The target was human lysosomal thioesterase PPT2: SYKPVIVVHGLFDSSYSFRHLLEYINETHPGTVVTVLDLFDGRESLRPLWEQVQGFREAVVPIMAKAPQGVHLICYSQGGLVCRALLSVMDDHNVDSFISLSSPQMGQYGDTDYLKWLFPTSMRSNLYRICYSPWGQEFSICNYWHDPHHDDLYLNASSFLALINGERDHPNATVWRKNFLRVGHLVLIGGPDDGVITPWQSSFFGFYDANETVLEMEEQLVYLRDSFGLKTLLARGAIVRCPMAGISHTAWHSNRTLYETCIEPWLS

The starting binder was an antibody Fv: VH: QVQLVQSGAEVKKPGSSVKVSCKASGGTFSDYAISWVRQAPGQGLEYLGHIIPIFGTANYNEKFKGRVTITADKSTSTAYMELSSLRSEDTAVYYCARGSYDSYGYEPFDYWGQGTMVTVSS VL: DVVMTQSPLSLPVTLGQPASISCRSSQSLVYSDGNTYLYWFQQRPGQSPRRLIYKVSNRDSGVPDRFSGSGSGTDFTLKISRVEAEDVGVYYCMQGTKWPFTFGQGTKLEIK

Backbone model:
Amino acid sequence: SYKPVIVVHGLFDSSYSFRHLLEYINETHPGTVVTVLDLFDGRESLRPLWEQVQGFREAVVPIMAKAPQGVHLICYSQGGLVCRALLSVMDDHNVDSFISLSSPQMGQYGDTDYLKWLFPTSMRSNLYRICYSPWGQEFSICNYWHDPHHDDLYLNASSFLALINGERDHPNATVWRKNFLRVGHLVLIGGPDDGVITPWQSSFFGFYDANETVLEMEEQLVYLRDSFGLKTLLARGAIVRCPMAGISHTAWHSNRTLYETCIEPWLS
Amino acid sequence: QVQLVQSGAEVKKPGSSVKVSCKASGGTFSDYAISWVRQAPGQGLEYLGHIIPIFGTANYNEKFKGRVTITADKSTSTAYMELSSLRSEDTAVYYCARGSYDSYGYEPFDYWGQGTMVTVSS
Amino acid sequence: DVVMTQSPLSLPVTLGQPASISCRSSQSLVYSDGNTYLYWFQQRPGQSPRRLIYKVSNRDSGVPDRFSGSGSGTDFTLKISRVEAEDVGVYYCMQGTKWPFTFGQGTKLEIK
């Protein structure tokens, strides 16, 4: 039989968004138990990410306990950051495949659909001023906002992303790395036509330098220093990169070709 | 010059709700934290929560979560605080406050509204 | 929650004499960015609070230079070098480092 699958949604999302993904899994892996976690829905997805990690941890513990052979995670958008932090803080997780579905793993530096809907004028050059304050850090978007023109502020003020990336010292960093390295596979999914994740290469641990030139994963200090285990995972052959063009941000979990190519092979 | 003008005093019965408005003028609104603080008669200050209107949602002191709702209307530059299931202990002056940006970043509580007295009595 | 403790709670002072108000936090107020988000407010009778000092020692525009703030970590002080009649009111410290943000109990300054 197949390992259970746990699905974690993204910003302003709910469990209903994954019904096509559930159909695809049922067709290719019949009998698989799939749980789409129904926590922090809608506006609650703006809660601080550490609060979300704590809540999701409580939800996954009983599921993992019932499946000693292991589980898989499929984590979409902001949910991919929640899942990565979860794998770092849980010393007893049994995750085989961590499937990161168009997640801003190295951060976000672009006007989101949310910001564009509220403010048609671009805000990305000014958002650092409030995001890198205790008042801004109480909102999830600011927890992974990464302004490449104010990297010193990011490194010092981020309450979430700079810590889980090992970009700022933390007493638990060694333990977090050890826990994350227990994952069997890291499957990175994203693409140039996403339209929301900025740069889209953030889904593959790439990000802007100070000139807004994208440096790929292997050029990032967090990779080179192996801060949370990316270099180790790549050396093991445990990192799978699955880019796909032509998919918008809201379509990653409802595209059959994407599922068959990038997700299905990792749901043993 | 930034001014915060709040709605007028309210007298309410226990179990009802109150909604206080805070209108900003003379400056921008959407990318600041708009905070709500209350002060019971003869007592100190107590932080309720804040909203950053660009995000469209608020963060609440857990003590008041479930009873307080903070919203903002960007088109009118107005923030609102609604407190439900009122008790006599909720009798207080309710203040809104907005921060400002200086050369080093964001600083809270630079501008204060005039306060709104809410009296809860049976 | 971070508890902010002020002392004294009542401070009668002779005009022209110095005043000193202590504020202690139950945990360090140094944020990860190196800043200490400690603020002082003045509330004159019948008025809204007014920010006097931000980030420990920075005086707001229009605040007289007889007011000064100092301290670090968990211990902070507001000083008034020469108390004037207009200084009557209640003084609050507030921390903005750790959610939820919290105020001290207040110190009532009176002219004796």

The site was a mostly helical patch of PPT2, with nonpolar Ile130, Pro134, Trp135 and Phe139 bordered by charged Arg47, Arg129 and Glu138. Antibody residues are marked HC (heavy chain) or LC (light chain) and numbered sequentially along each chain; unmarked residues belong to PPT2. All structures were modeled, and the binding effects estimated from them have not been tested by experiment. Each variant was compared with its parent, the best design up to that point.

## Variant 1

Aspartate went in place of HC Tyr101, a CDR-H3 residue lying against Arg129 and Ile130. Predicted binding was essentially unchanged, and the parent stayed. The aspartate formed a salt bridge with Arg129 but lost Ile130, so the charge pair may only have repaid the lost packing.

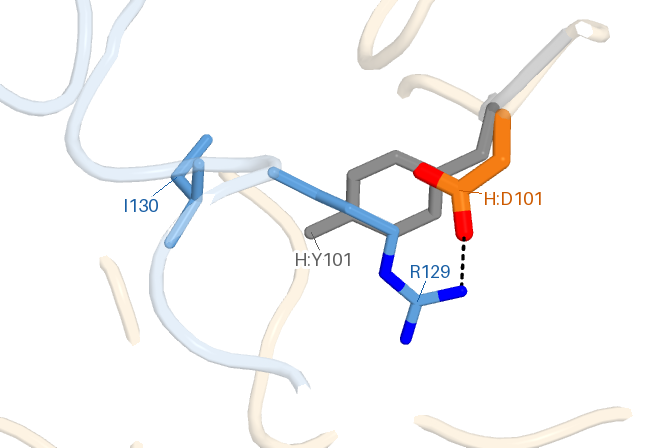
Aspartate in place of HC Tyr101 near Arg129 and Ile130, with the old side chain gray, the new one orange and target residues blue. Dashes in these pictures mark polar contacts in a single prediction; only those that persist from model to model count as bonds in the text.

## Variant 2

CDR-H2 received tyrosine in place of HC His50 and glutamate in place of HC Asn59. The histidine had hydrogen-bonded to the Trp135 backbone and touched Trp135, Glu138 and Phe139; the asparagine had hydrogen-bonded to Arg47 and Glu138 and touched Phe139.

The pair was predicted to strengthen binding, and this variant became the parent. Tyrosine kept the histidine's contacts, while glutamate formed a salt bridge with Arg47 but sat against the like-charged Glu138. The larger ring may have fitted its aromatic neighbors better, though neither mutation was tried alone.

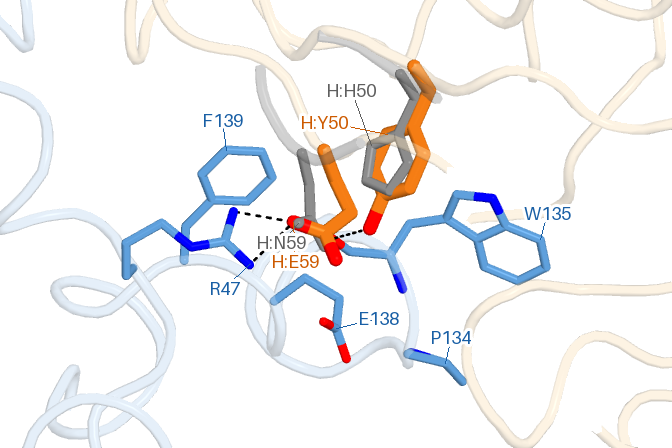
Tyrosine in place of HC His50 and glutamate in place of HC Asn59, with Arg47, Trp135, Glu138 and Phe139.

## Variant 3

This variant put leucine in place of HC Tyr106, which had contacted Ile130 and Trp135, and serine in place of LC Tyr37, which had rested on Pro134. The combination was predicted to be very harmful and was dropped. The antibody could not be placed reliably, leaving its new contacts unknown. Removing two rings from the nonpolar patch was a plausible cause.

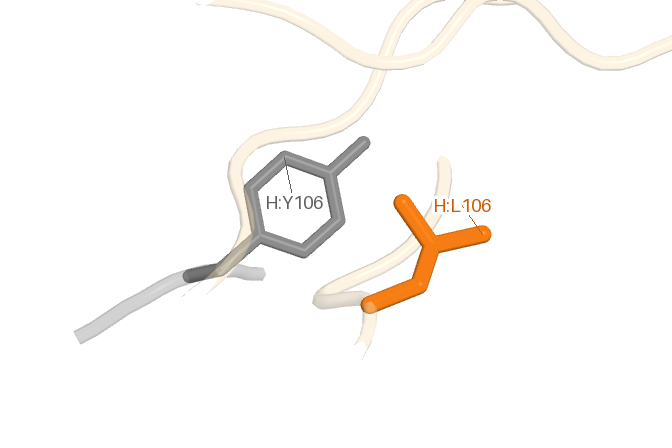
Leucine in place of HC Tyr106, with the parent overlaid on the new pose and no target residue near enough to draw.

## Variant 4

Asparagine returned in place of HC Glu59, which had paired with Arg47 beside Glu138, and aspartate went in place of HC Ser103, which had no consistent contact. Predicted to be helpful, both mutations were carried forward. Asparagine again hydrogen-bonded to Arg47 and Glu138 and touched Phe139, the aspartate found no lasting partner, and HC Tyr50 lost its Glu138 contact. Relief of repulsion from Glu138 could explain the gain, although the aspartate may have contributed.

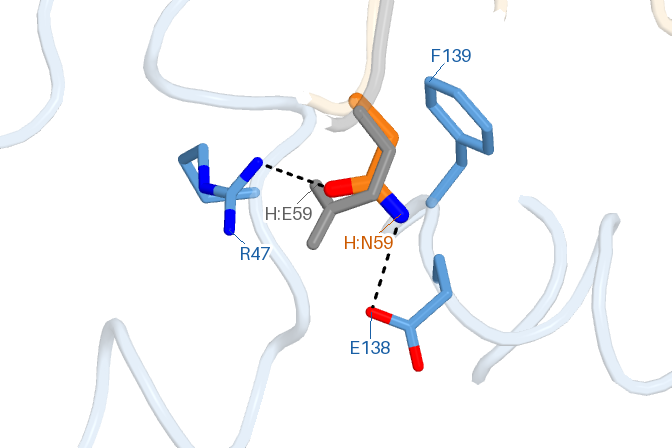
Asparagine in place of HC Glu59, with Arg47, Glu138 and Phe139.

## Variant 5

Four mutations came together: glycine in place of HC Thr57, arginine in place of HC Asn59, serine in place of HC Asp103 and threonine in place of HC Tyr104. HC Thr57 had touched Arg43, Leu46 and Phe139, and HC Asn59 had bonded to Arg47 and Glu138; the other two had no regular partners.

The set was predicted to be harmless but no better, and was not kept. Glycine gave up most of the threonine's packing. Arginine formed salt bridges with Glu51 and Glu138, and HC Asp31 gained one with Arg129, but the arginine's closeness to positive Arg47 may have offset them.

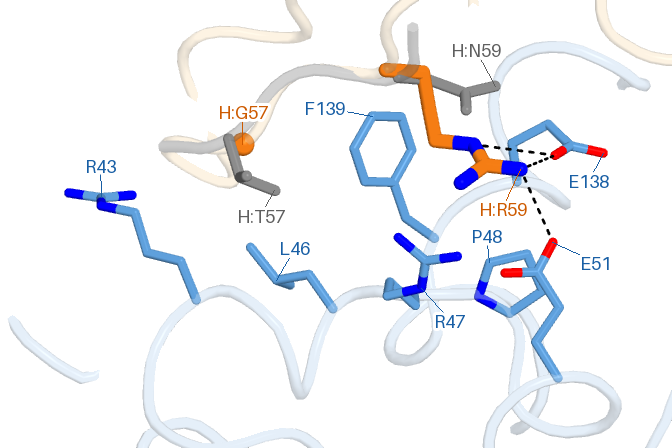
Arginine in place of HC Asn59 and glycine in place of HC Thr57, with Leu46, Arg47, Glu51 and Glu138.

## Variant 6

Isoleucine was tried in place of LC Tyr39, which only grazed Trp135 in the parent. Predicted binding held level, so the parent remained. Isoleucine made no persistent contact, and several HC contacts shifted. The tyrosine's light touch apparently mattered little.

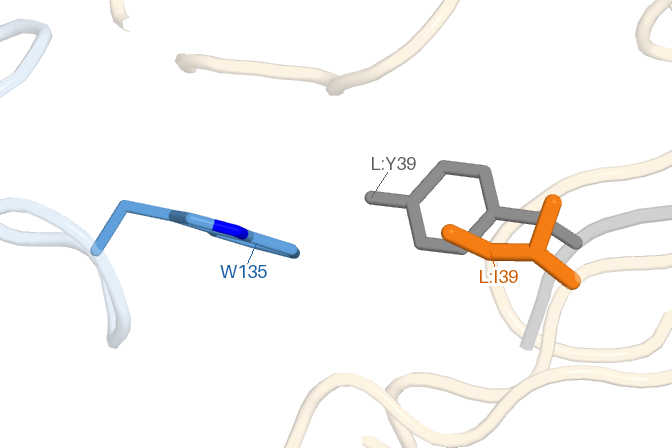
Isoleucine in place of LC Tyr39, with Trp135.

## Variant 7

Serine went in place of both HC Ala33, which had brushed Ile130 and Trp135, and HC Asp103, which had no stable contact. This was predicted to weaken binding and was discarded. Neither serine engaged the target steadily, and HC Thr57 lost Arg43. A hydroxyl at HC position 33 may have suited the nonpolar surroundings poorly, but its effect was not isolated.

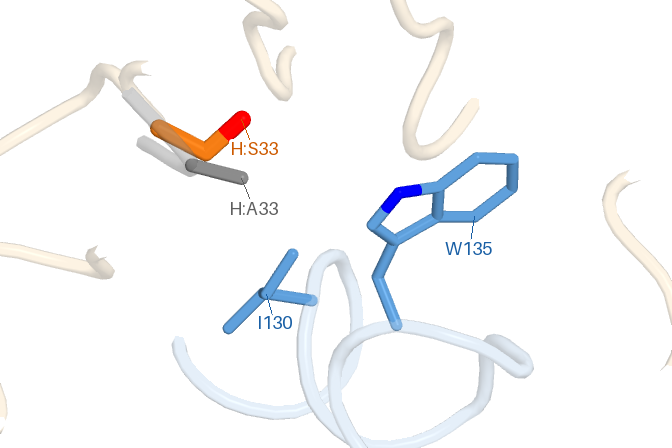
Serine in place of HC Ala33, with Ile130 and Trp135.

## Variant 8

Arginine in place of HC Asn59, the hydrogen-bond partner of Arg47 and Glu138, was combined with threonine in place of HC Tyr104, which lacked a regular contact. The predicted effect was neutral, and neither was adopted. Arginine again paired with Glu51 and Glu138 close to Arg47, which gained a salt bridge to HC Glu62. The cost of removing water from these charges may have canceled their attraction.

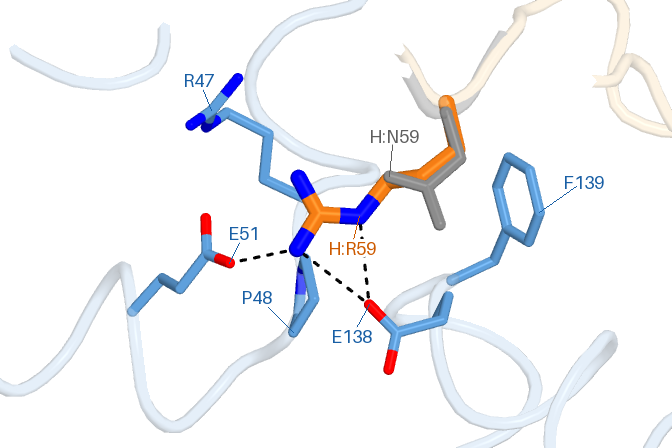
Arginine in place of HC Asn59, with Arg47, Glu51 and Glu138.

## Variant 9

Glycine in place of HC Thr57 and arginine in place of HC Asn59 were joined by glutamine in place of HC Glu62, in the framework, and serine in place of HC Asp103. Only the first two positions had steadily engaged PPT2, around Leu46, Arg47, Glu138 and Phe139. No real change in binding was predicted, and the parent stood. Glycine barely reached the target and arginine repeated its mixed charge contacts, suggesting another even trade.

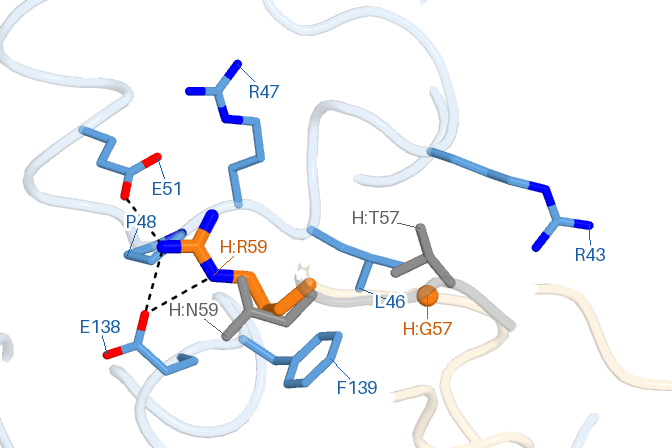
Arginine in place of HC Asn59 and glycine in place of HC Thr57, with Arg43, Arg47, Glu138 and Phe139.

## Variant 10

Glycine in place of HC Thr57 now came with glutamine in place of HC Glu62, serine in place of HC Asp103 and threonine in place of HC Tyr104. Of these, only HC Thr57 had held contacts, with Arg43, Leu46 and Phe139.

Together they were predicted to strengthen binding slightly, giving a new parent. Glycine just skimmed Leu46 and Phe139, the other three stayed unengaged, and LC Tyr39 settled against Trp135. These contacts did not clearly explain the small gain.

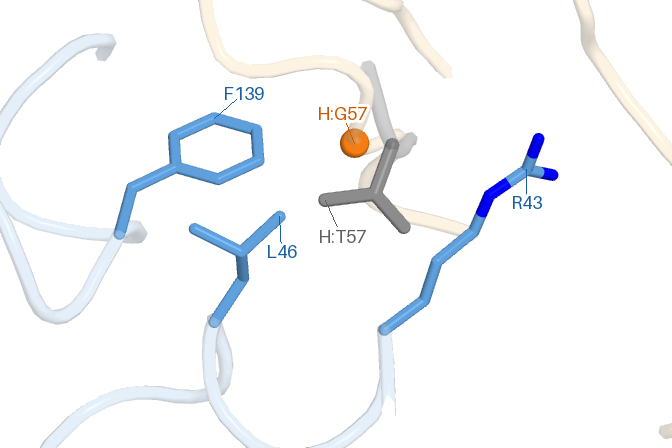
Glycine in place of HC Thr57, with Arg43, Leu46 and Phe139.

## Variant 11

The mutations were glutamine in place of HC Gly57, arginine in place of HC Asn59 and glutamate in place of HC Gln62. The glycine had skimmed Leu46 and Phe139, the asparagine had hydrogen-bonded to Glu138, and HC Gln62 had no lasting contact.

This variant was predicted to be slightly harmful and was set aside. HC Gln57 bonded to the Arg43 backbone and lay against Arg43, Leu46 and Phe139, arginine made its usual charge contacts, and LC Tyr39 lost Trp135. The added contacts gave no evident reason for the decline, though immobilizing two long side chains may have carried a cost.

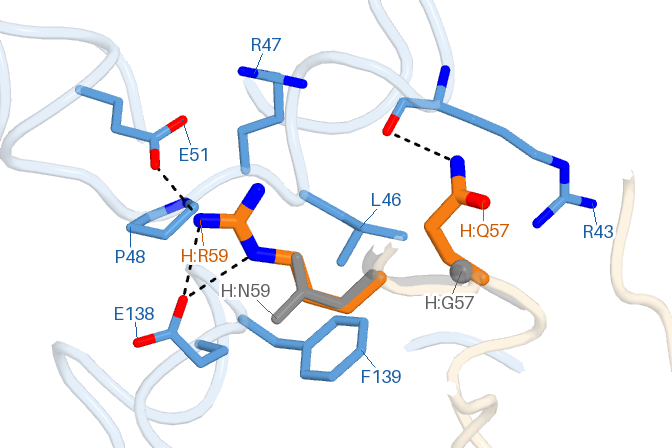
Arginine in place of HC Asn59 and glutamine in place of HC Gly57, with Arg43, Leu46, Arg47 and Glu138.

## Variant 12

Alanine went in place of HC Gly57, near Leu46 and Phe139; arginine in place of HC Asn59, bonded to Glu138; and threonine in place of LC Lys98, which had no steady partner. Binding was predicted to stay about the same, and the parent was retained. Alanine packed against Leu46 and Phe139, arginine paired as before, and HC Asp31 lost Met123. Extra packing at HC position 57 appeared to offer little.

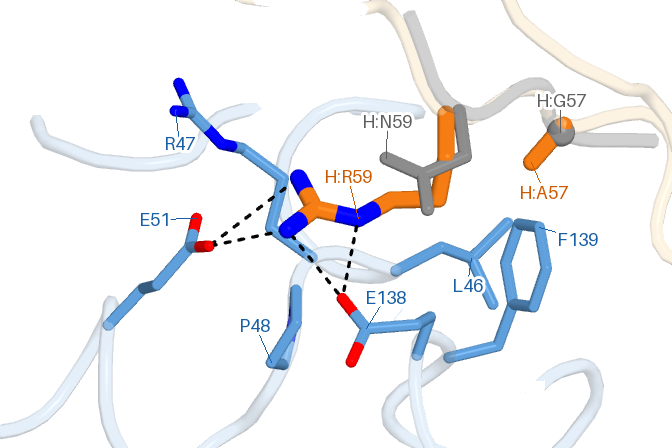
Arginine in place of HC Asn59 and alanine in place of HC Gly57, with Leu46, Arg47, Glu138 and Phe139.

## Variant 13

Arginine in place of HC Asn59, the partner of Glu138, was tested alone. It was predicted to be harmless without helping, and was not taken forward. It touched Pro48 and Phe139 and formed salt bridges with Glu51 and Glu138, still close to Arg47. Attraction, repulsion and desolvation probably balanced, leaving it equivalent to a neutral hydrogen bond.

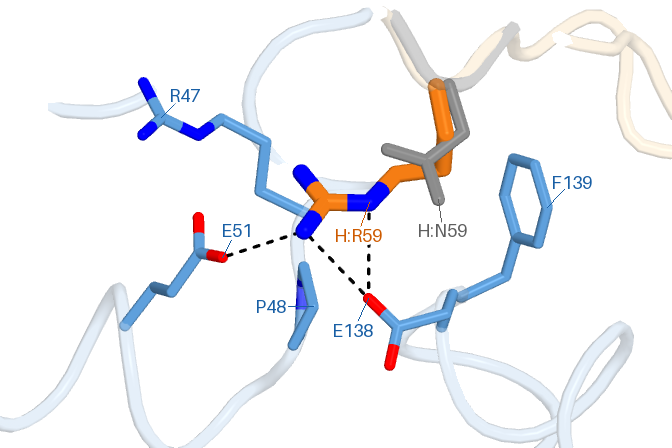
Arginine in place of HC Asn59, with Arg47, Pro48, Glu51, Glu138 and Phe139.

## Variant 14

This variant carried phenylalanine in place of HC Tyr32, glutamate in place of HC Tyr50 and tryptophan in place of HC Tyr106. The first tyrosine had grazed Ile130, the second had bonded to the Trp135 backbone while contacting Trp135 and Phe139, and the third had covered Ile130 and Trp135.

The mutations were predicted to weaken binding greatly and were rejected. Tryptophan kept both neighbors, but phenylalanine had no stable contact, glutamate scarcely reached Trp135 or Phe139, and framework HC Tyr47 lost its hydrogen bond to Trp135. Contacts with Met123 also vanished as others appeared elsewhere. Exchanging a ring for a charge beside Trp135 was the likeliest cause, though it was not tested separately.

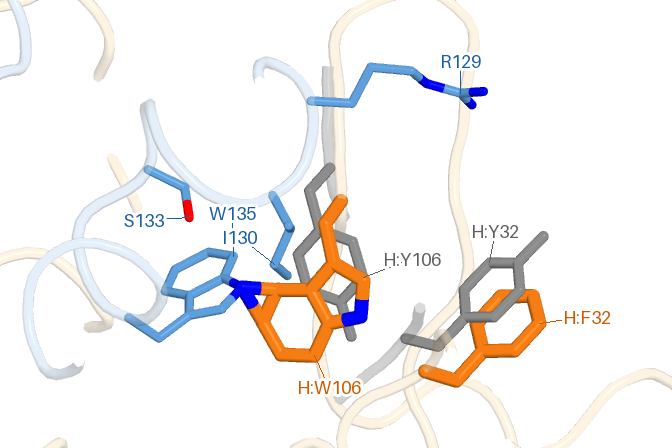
Tryptophan in place of HC Tyr106 and phenylalanine in place of HC Tyr32, with Arg129, Ile130, Ser133 and Trp135.

## Final design

The best design was variant 10: VH: QVQLVQSGAEVKKPGSSVKVSCKASGGTFSDYAISWVRQAPGQGLEYLGYIIPIFGGANYNQKFKGRVTITADKSTSTAYMELSSLRSEDTAVYYCARGSYDSTGYEPFDYWGQGTMVTVSS VL: DVVMTQSPLSLPVTLGQPASISCRSSQSLVYSDGNTYLYWFQQRPGQSPRRLIYKVSNRDSGVPDRFSGSGSGTDFTLKISRVEAEDVGVYYCMQGTKWPFTFGQGTKLEIK

It carried tyrosine in place of HC His50, glycine in place of HC Thr57, glutamine in place of HC Glu62 and threonine in place of HC Tyr104. It was predicted to bind far more strongly than the starting antibody, with a confidently modeled interface.

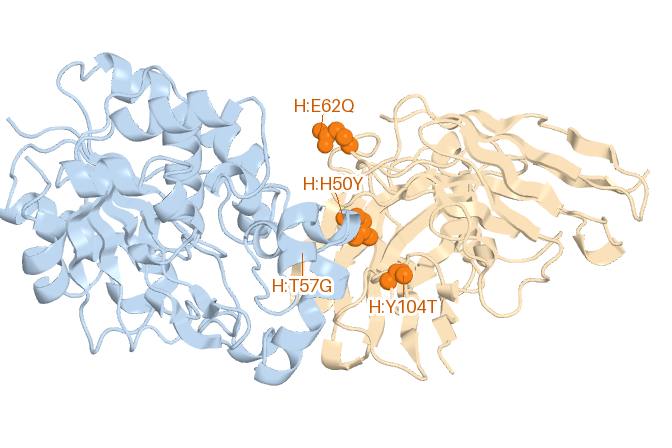
The final complex, with PPT2 pale blue, the antibody pale orange and side chains that differ from the start as orange spheres.

The predictions favored aromatic and nonpolar cover of the central patch: HC Tyr50 on Trp135 and Phe139, HC Tyr106 on Ile130 and Trp135, and LC Tyr37 on Pro134, although these positions were changed only in combinations. HC Ile52, HC Phe55, LC Tyr31 and LC Phe101 added packing but were never varied. At the charged rim, neutral HC Asn59 sufficed, and HC position 57 needed no side chain. Additional salt bridges brought no consistent predicted benefit. The predictions argued against combinations that stripped rings from the center or put a polar or charged group beside Trp135, such as serine at HC position 33 or glutamate at HC position 50.